Scientist: How does a nanobody grip a helical surface where positively charged side chains sit among aromatic and aliphatic ones, with an aspartate in their midst? That is the problem at this site on a bacterial DnaJ domain-containing protein.

The target sequence is: KESEQIKIDKAYKLLNVSQGEELSEIKKRFKKLLYKYHPDRVYNQGQEVVDKYTLTFQSIQAAFETIQADKSTQTTLRAS

The starting nanobody is: QVQLVESGGGLVQPGGSLRLSCVASGFTSSDTATNWFRQAPGKEREFVAGVMDDDGRTYYADSVKGRFTVSRDDAKNTVYLQMNSLKPEDTGVYYCKRINLLTGAPLWGQGTQVTVSS

In silico complex, binder last:
Amino acid sequence: KESEQIKIDKAYKLLNVSQGEELSEIKKRFKKLLYKYHPDRVYNQGQEVVDKYTLTFQSIQAAFETIQADKSTQTTLRAS
Amino acid sequence: QVQLVESGGGLVQPGGSLRLSCVASGFTSSDTATNWFRQAPGKEREFVAGVMDDDGRTYYADSVKGRFTVSRDDAKNTVYLQMNSLKPEDTGVYYCKRINLLTGAPLWGQGTQVTVSS
């Protein structure tokens, strides 16, 4: 079974960022990756290409959501 | 509440140039990307070019590389599409689309006609 820490580690690796980076910098990388793999850019290149971009796009979104949650937990612990 | 308005279209001879504008009213954001699409009669809409609104990174369809340039004027909340060396196959309605990269929310303009005719 996959632990929550392994899921978190994979998210940082997918975005090619480190856990020590500020969320604002990670967000910049995330936006760059989302745009790079946005299905709009390949809309008329055939369904196989659109599907590949869509899957990659969704993985990037999921990874960022995981990182946001991780950063929120860290911020809450620091503020307490 | 937010609208995109394209302008600058028209009739031009092959080899000519036009500059399209996409003006956004009602907001400014660094979390968006602005894409240009075109649609010729009887065809599906196709991607032409785009720009990330925060860092200015641009992308182009292969059919327009070297001929079209996307640029921005942040003070006017405007994205431009400079179209050079126009060909009849560039004819169509040109739309700008703004995408919020964080939420995925899209916003479309109503389009501007470009006709390249010999």
């Amino acid at each position: 079974k996959e632990s929550e820490q392994i899921k978190i580690d994979k998210a940082y690796k997918l975005l090619n960022v480190s856990q020590g980076e500020e969320l604002s910098e990670i967000k910049k990388r995330f936006k760059k990756l989302l745009y790079k793999y946005h299905p709009d850019r390949v809309y008329n290149q055939g369904q196989e290409v659109v599907d590949k971009y869509t899957l990659t796009f969704q993985s990037i979104q999921a990874a960022f959501e995981t990182i946001q949650a991780d950063k929120s937990t860290q911020t809450t612990l620091r503020a307490s | 509440q937010v609208q995109l308005v394209e302008s600058g279209g028209g009739l031009v001879q092959p080899g000519g140039s036009l500059r399209l504008s996409c003006v956004a009213s009602g907001f400014t954001s660094s979390d968006t990307a602005t894409n240009w699409f075109r649609q010729a009669p009887g065809k599906e809409r196709e991607f032409v070019a785009g720009v990330m609104d925060d860092d200015g990174r641009t992308y182009y369809a292969d059919s327009v590389k070297g001929r079209f340039t996307v640029s921005r004027d942040d003070a006017k909340n405007t994205v431009y599409l400079q179209m050079n060396s126009l060909k009849p196959e560039d004819t169509g309605v040109y739309y700008c689309k703004r995408i919020n990269l964080l939420t995925g929310a899209p916003l479309w303009g109503q389009g501007t006609q470009v006709t390249v005719s010999s």

Colleague: Every structure and outcome we discuss is a computational prediction, not a measurement. Numbering runs sequentially along each chain, with no antibody scheme. Edits are always to the binder, and each variant is compared with the working design, the best so far.

Scientist: What does methionine 52 to phenylalanine do in CDR2?

Colleague: It is predicted to be harmful. Met52 lies against target Lys31, Lys32 and Tyr35, and the variant has no reliable pose. A rigid ring may fit these surroundings less readily than a flexible chain.

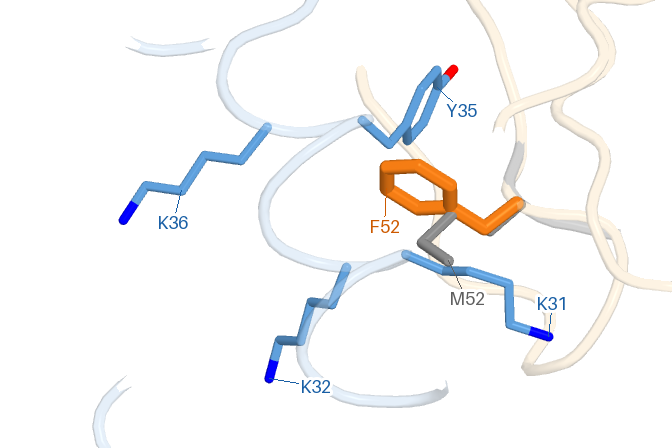
Methionine 52 to phenylalanine, overlaid on the earlier pose, with the old side chain gray, the new one orange and target Lys31, Lys32, Tyr35 and Lys36 blue. The close-ups each come from a single predicted structure, whose polar contacts are dashed; the discussion ignores those that don't recur across predictions.

Scientist: And leucine 101 to tryptophan, in CDR3?

Colleague: A predicted loss. Leu101 rests on target Lys31 and Tyr35. The much larger indole may crowd them, though the variant's placement is too uncertain to tell.

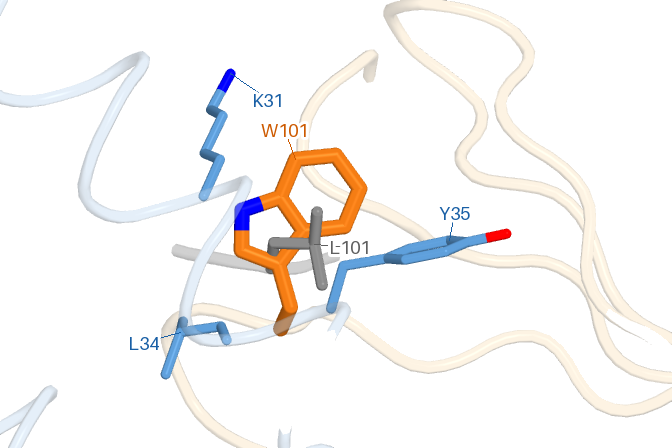
Leucine 101 to tryptophan near target Lys31, Leu34 and Tyr35.

Scientist: How about aspartate 54 to glutamate, lysine 97 to alanine and leucine 101 to isoleucine?

Colleague: Together they are predicted to be deleterious, with no dependable pose. Asp54 forms a salt bridge with target Lys31, and Lys97 with target Asp40. Alanine cannot replace that charge, but the other edits may contribute too.

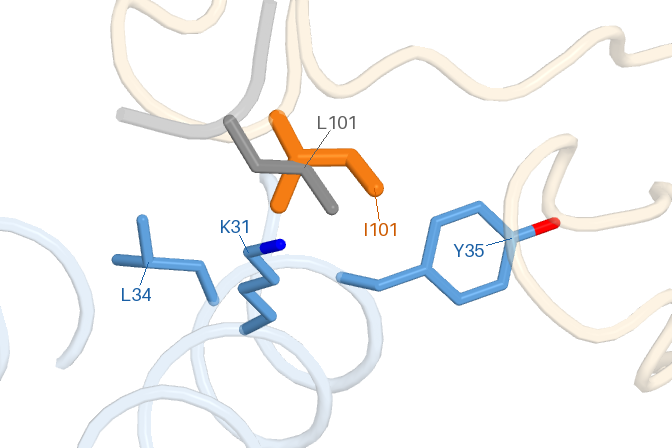
Leucine 101 to isoleucine near target Lys31, Leu34 and Tyr35.

Scientist: Suppose leucine 101 to isoleucine comes with tyrosine 59 to glycine?

Colleague: That pair is predicted to be harmful. Glycine removes the ring lying against target Tyr35 and Arg41, while isoleucine moves a branch closer to the backbone. Either might explain the uncertain docking.

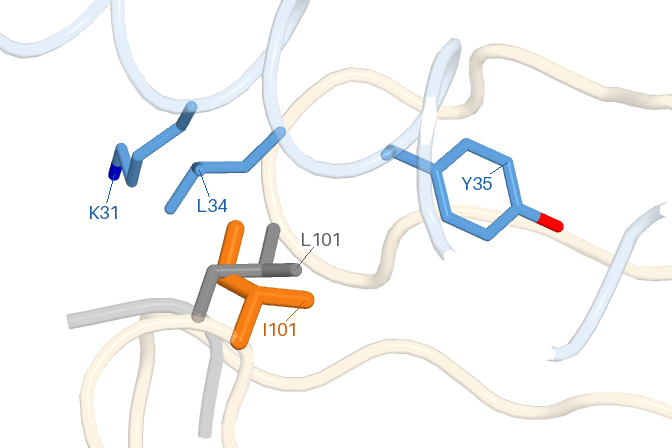
Leucine 101 to isoleucine beside target Lys31, Leu34 and Tyr35.

Scientist: What about glycine 50 to proline?

Colleague: It gives a predicted loss. Gly50 only grazes target Tyr35, yet the variant finds no convincing pose. Proline restricts the backbone and could distort the start of CDR2.

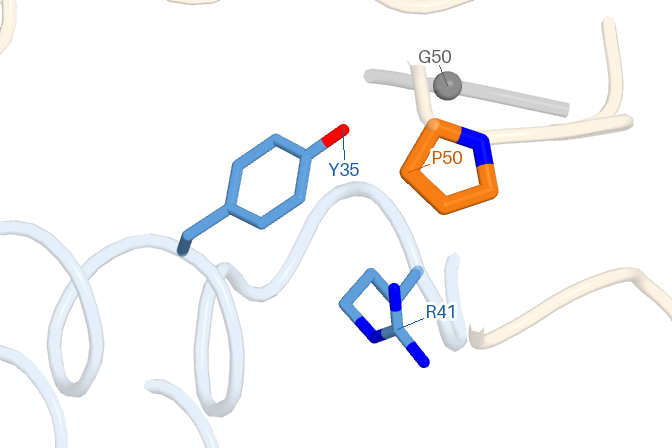
Glycine 50 to proline near target Tyr35 and Arg41.

Scientist: And glycine 50 to asparagine with valine 51 to isoleucine?

Colleague: These are predicted to be deleterious, leaving the pose unresolved. Val51 hydrogen-bonds to target Tyr35 through its backbone, and added bulk here might disturb that close approach.

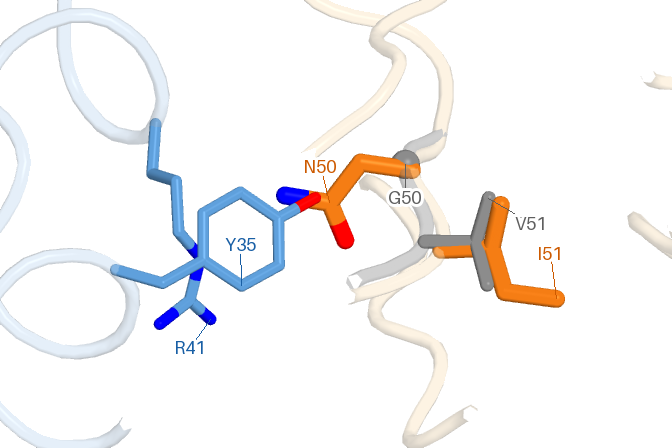
Glycine 50 to asparagine and valine 51 to isoleucine, overlaid on the earlier pose near target Tyr35 and Arg41.

Scientist: Take aspartate 54 to tryptophan, tyrosine 59 to isoleucine and leucine 101 to glutamine.

Colleague: A predicted loss, without a trustworthy pose. The variant gives up the charge facing target Lys31, the ring against target Tyr35 and Arg41, and a nonpolar CDR3 contact. Their separate costs are unknown.

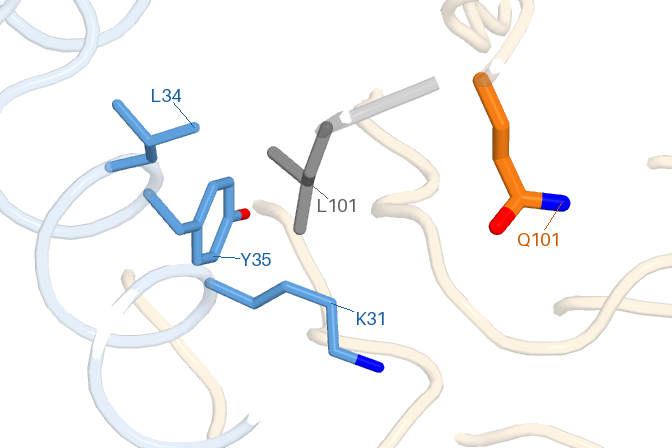
Leucine 101 to glutamine, overlaid on the earlier pose near target Lys31, Leu34 and Tyr35.

Scientist: How do valine 51 to phenylalanine and isoleucine 99 to histidine fare?

Colleague: They are predicted to be harmful. Ile99 sits against target His38, and histidine makes that contact more polar, while phenylalanine adds bulk by the backbone bond to target Tyr35. No clear pose emerges, so the starting nanobody remains the working design.

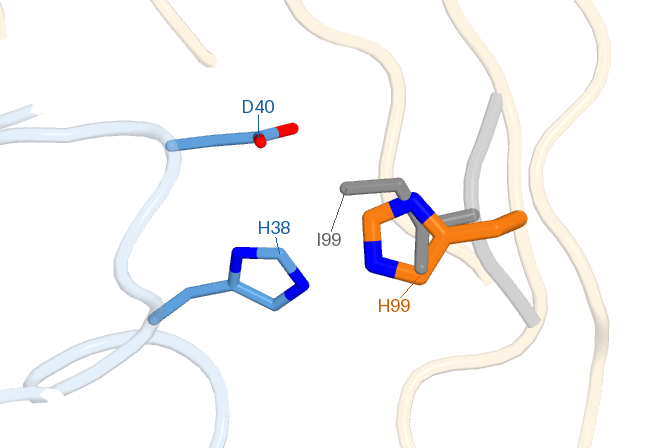
Isoleucine 99 to histidine, overlaid on the earlier pose near target His38 and Asp40.

Scientist: What if methionine 52 to phenylalanine comes with arginine 57 to proline?

Colleague: The pair is predicted to be beneficial, and both edits enter the working design. Phe52 keeps methionine's contacts with target Lys31, Lys32 and Tyr35. Pro57 only brushes the target and removes a positive charge near its Lys32, although binder Asp54 loses its salt bridge. Since Phe52 alone is a loss, proline makes the difference here, perhaps by reshaping the loop around the ring.

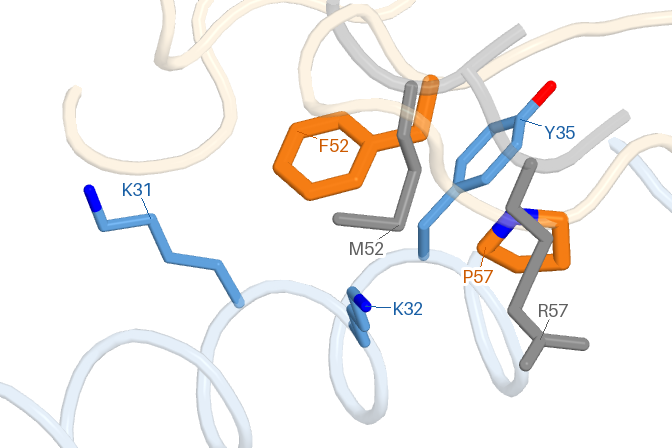
Methionine 52 to phenylalanine and arginine 57 to proline near target Lys31, Lys32 and Tyr35.

Scientist: From there, asparagine 35 to leucine, glycine 50 to lysine and aspartate 54 to serine?

Colleague: A large predicted loss, with no reliable pose. Binder Asn35 hydrogen-bonds to target Tyr35 and Asp40, which a leucine side chain cannot do, and lysine may be too long for glycine's place. Asp54 has no lasting contact to lose.

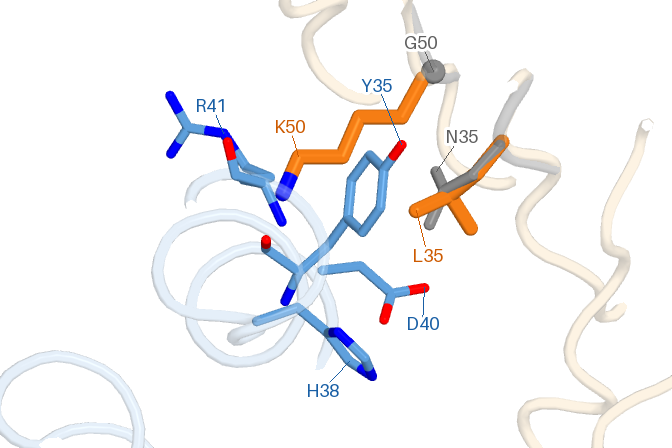
Glycine 50 to lysine and asparagine 35 to leucine, overlaid on the earlier pose near target Tyr35, His38, Asp40 and Arg41.

Scientist: And threonine 28 to proline, proline 57 to tyrosine and isoleucine 99 to threonine?

Colleague: They are predicted to be strongly deleterious, and the docking becomes uncertain. Binder Thr28 makes no stable contact, Pro57 skims target Lys32 and Tyr35, and Ile99 meets target His38. Altered loop shapes or reduced nonpolar contact could be responsible.

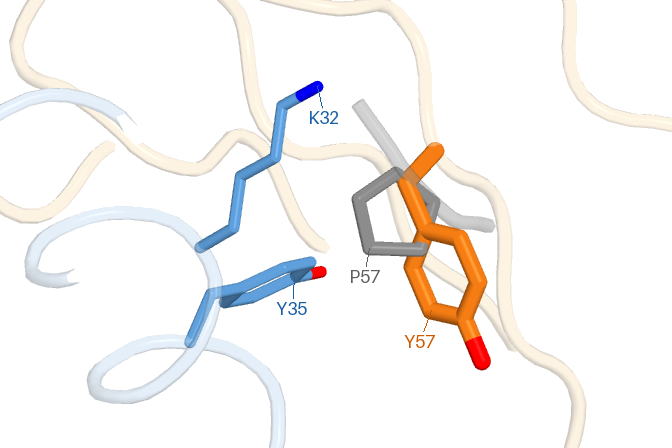
Proline 57 to tyrosine, overlaid on the earlier pose near target Lys32 and Tyr35.

Scientist: What does alanine 33 to serine do in CDR1?

Colleague: It is predicted to be helpful and is carried forward. Ala33 lies against target Tyr35, whereas Ser33 lightly touches target His38, a possible partner for its hydroxyl. The interface seems to resettle: binder Phe47 trades target Arg41 for Tyr43, binder Phe52 reaches target His38, and binder Leu102 reaches target Phe64. Binder Val51 loses its backbone bond. The gain may come from this wider adjustment.

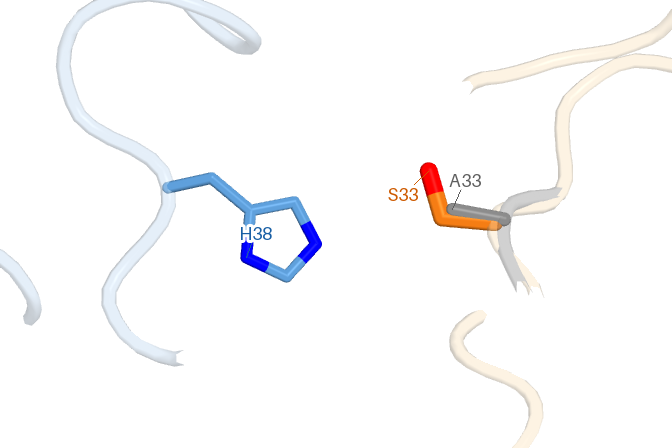
Alanine 33 to serine near target His38, with the old binder overlaid on the new pose.

Scientist: Then aspartate 53 to glycine, threonine 58 to serine and lysine 97 to threonine?

Colleague: These are predicted to be very harmful. Binder Thr58 hardly meets the target, but Asp53 pairs with target Lys31 and Lys97 with target Asp40. Removing both charges plausibly explains why no firm pose remains.

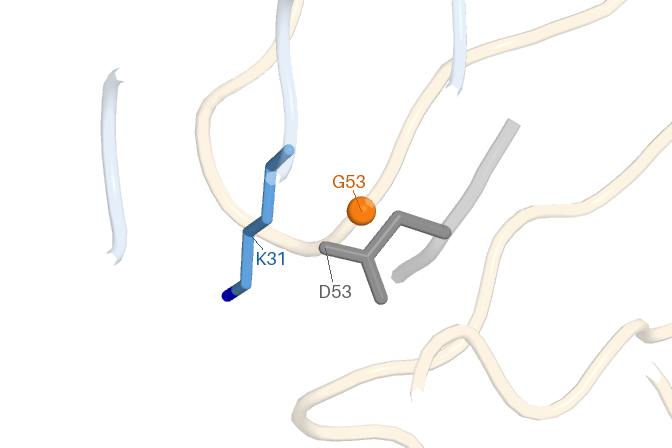
Aspartate 53 to glycine near target Lys31.

Scientist: How about tyrosine 59 to leucine, with leucine 101 to phenylalanine and leucine 102 to phenylalanine?

Colleague: A predicted loss. The new rings keep the leucines' contacts with target Leu34, Gln61, Phe30 and Phe64, and add target Lys31 and Lys27. However, Leu59 holds target Arg41 without Tyr35, and binder Phe52 shifts from target Lys31 and Leu34 toward Arg41. Extra CDR3 contact may come at CDR2's expense.

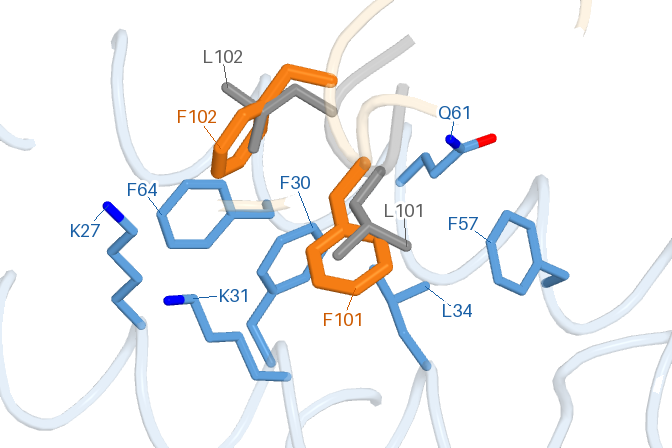
Leucine 101 and leucine 102 to phenylalanine near target Lys27, Phe30, Lys31, Leu34, Phe57, Gln61 and Phe64.

Scientist: And phenylalanine 52 to tryptophan, aspartate 55 to glycine and isoleucine 99 to leucine?

Colleague: The combination is predicted to be deleterious. Trp52 retains target Leu34, Tyr35 and His38 but loses Lys31. Leu99 meets target Phe57, where isoleucine only grazes His38 and Asp40. Position 55 has no stable contact either way. These exchanges don't clearly explain the outcome.

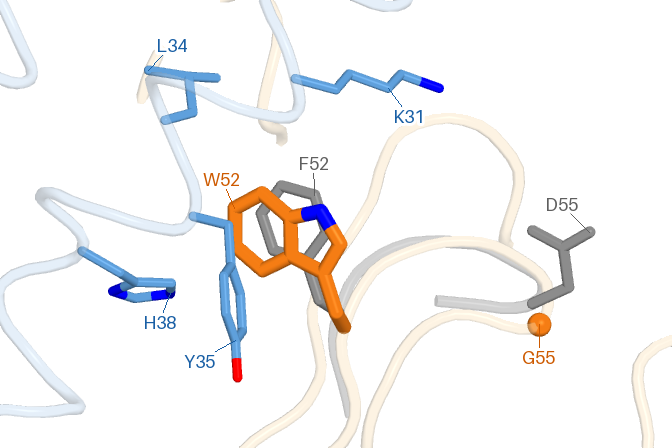
Phenylalanine 52 to tryptophan and aspartate 55 to glycine near target Lys31, Leu34, Tyr35 and His38.

Scientist: What of aspartate 53 to glutamate, tyrosine 59 to threonine and glycine 104 to tyrosine?

Colleague: A large predicted loss. Tyr104 expands a faint touch on target Gln61 into packing against target Phe57, Gln58 and Gln61. But Glu53 keeps only the salt bridge to target Lys31, without the packing, and Thr59 loses target Arg41 and scarcely reaches Tyr35. The new surface apparently cannot compensate.

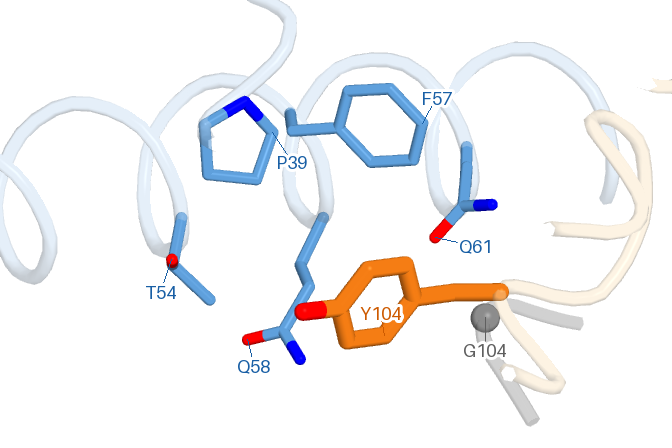
Glycine 104 to tyrosine near target Pro39, Thr54, Phe57, Gln58 and Gln61.

Scientist: And asparagine 100 to aspartate?

Colleague: That is predicted to be neutral, so the working design keeps asparagine. Both residues just brush target Gln61, and the new charge finds no evident partner.

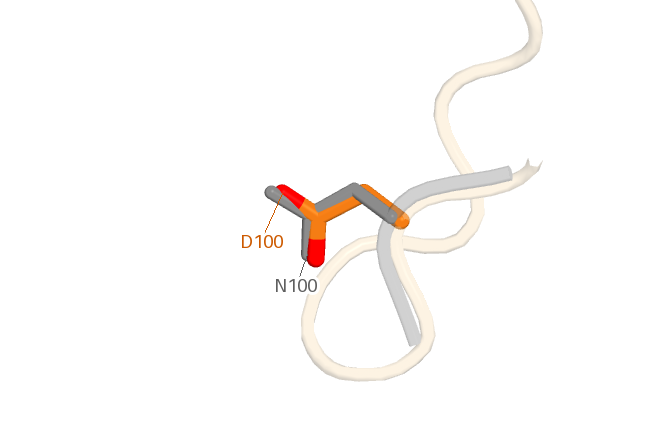
Asparagine 100 to aspartate, with no target residue close enough to draw.

Scientist: What about aspartate 31 to asparagine, serine 33 to threonine and aspartate 53 to glycine?

Colleague: They are predicted to be severely harmful, with no credible pose. Binder Asp31 bridges to target Lys27 and Lys31, and Asp53 also pairs with that Lys31. Stripping these charges is a likely cause, though threonine's extra methyl near target His38 could matter.

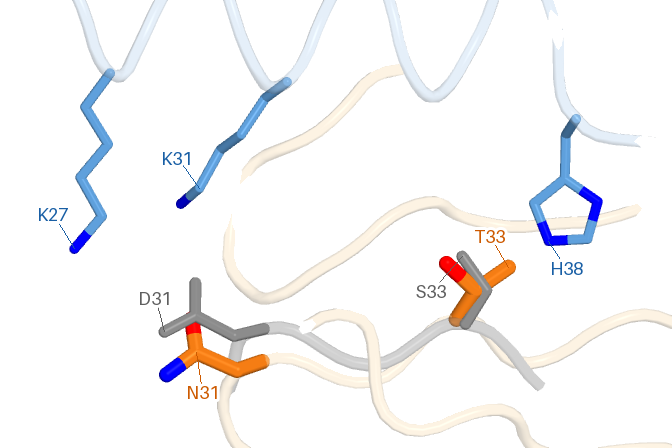
Aspartate 31 to asparagine and serine 33 to threonine near target Lys27, Lys31 and His38.

Scientist: And aspartate 55 to glutamate, proline 57 to arginine and threonine 58 to isoleucine?

Colleague: A predicted gain, and all are kept. Glu55 now reaches faintly toward target Lys28 and Lys31. Arg57 adds target Lys32 to proline's contact with Tyr35, and Ile58 turns a slight touch on that tyrosine into a backbone hydrogen bond. Binder Asp54 regains its salt bridge to target Lys31, while binder Asp53 stops packing there. Binder Phe52 exchanges target Lys31 and Leu34 for Asp40 and Arg41. No single edit earns the credit, but Phe52 evidently tolerates Arg57 in this setting.

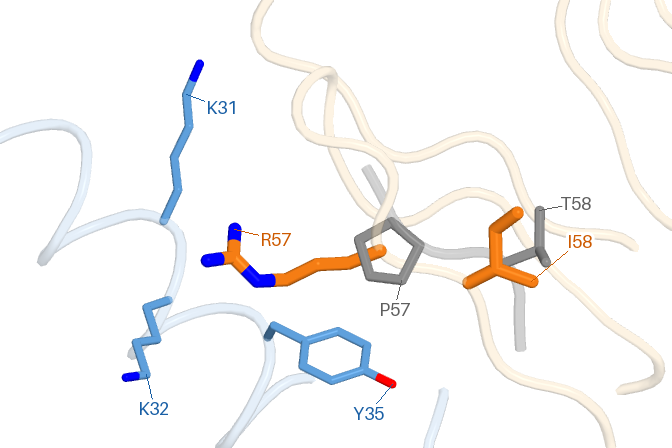
Proline 57 to arginine and threonine 58 to isoleucine near target Lys31, Lys32 and Tyr35.

Scientist: Which design is best overall?

Colleague: That last variant, a large predicted gain over the start, with a confidently modelled interface. It differs by Ser33, Phe52, Glu55 and Ile58.

Its sequence is: QVQLVESGGGLVQPGGSLRLSCVASGFTSSDTSTNWFRQAPGKEREFVAGVFDDEGRIYYADSVKGRFTVSRDDAKNTVYLQMNSLKPEDTGVYYCKRINLLTGAPLWGQGTQVTVSS

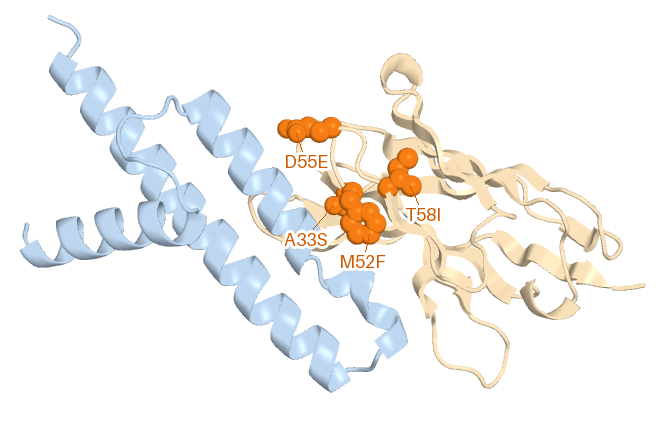
The final complex, with the target pale blue, the binder pale orange and side chains that differ from the start as orange spheres.

Scientist: So what does this target want from a binder?

Colleague: The predictions favor complementary charges around a closely fitted center. Acidic binder residues, Asp31 and Asp54, meet the target's Lys27 and Lys31 patch, while binder Lys97 and Asn35 give target Asp40 a salt bridge and a hydrogen bond. A small hydroxyl at binder position 33 bonds to target His38.

Target Tyr35 is held by binder Phe52, Arg57 and the backbone of Ile58, with Phe52's value depending on its neighbors. Binder Tyr59 covers target Arg41, and framework Phe37 and Phe47 cover target Asp40 and Tyr43. In CDR3, Leu101 and Leu102 suit target Leu34, Phe30 and Phe64.

The predictions discourage replacing binder Gly50, putting tryptophan at 101, shrinking Tyr59, or removing the charges at 31, 53 and 97, although most of that evidence comes from combined edits. They favor side chains that preserve the central fit over larger ones that merely add contact.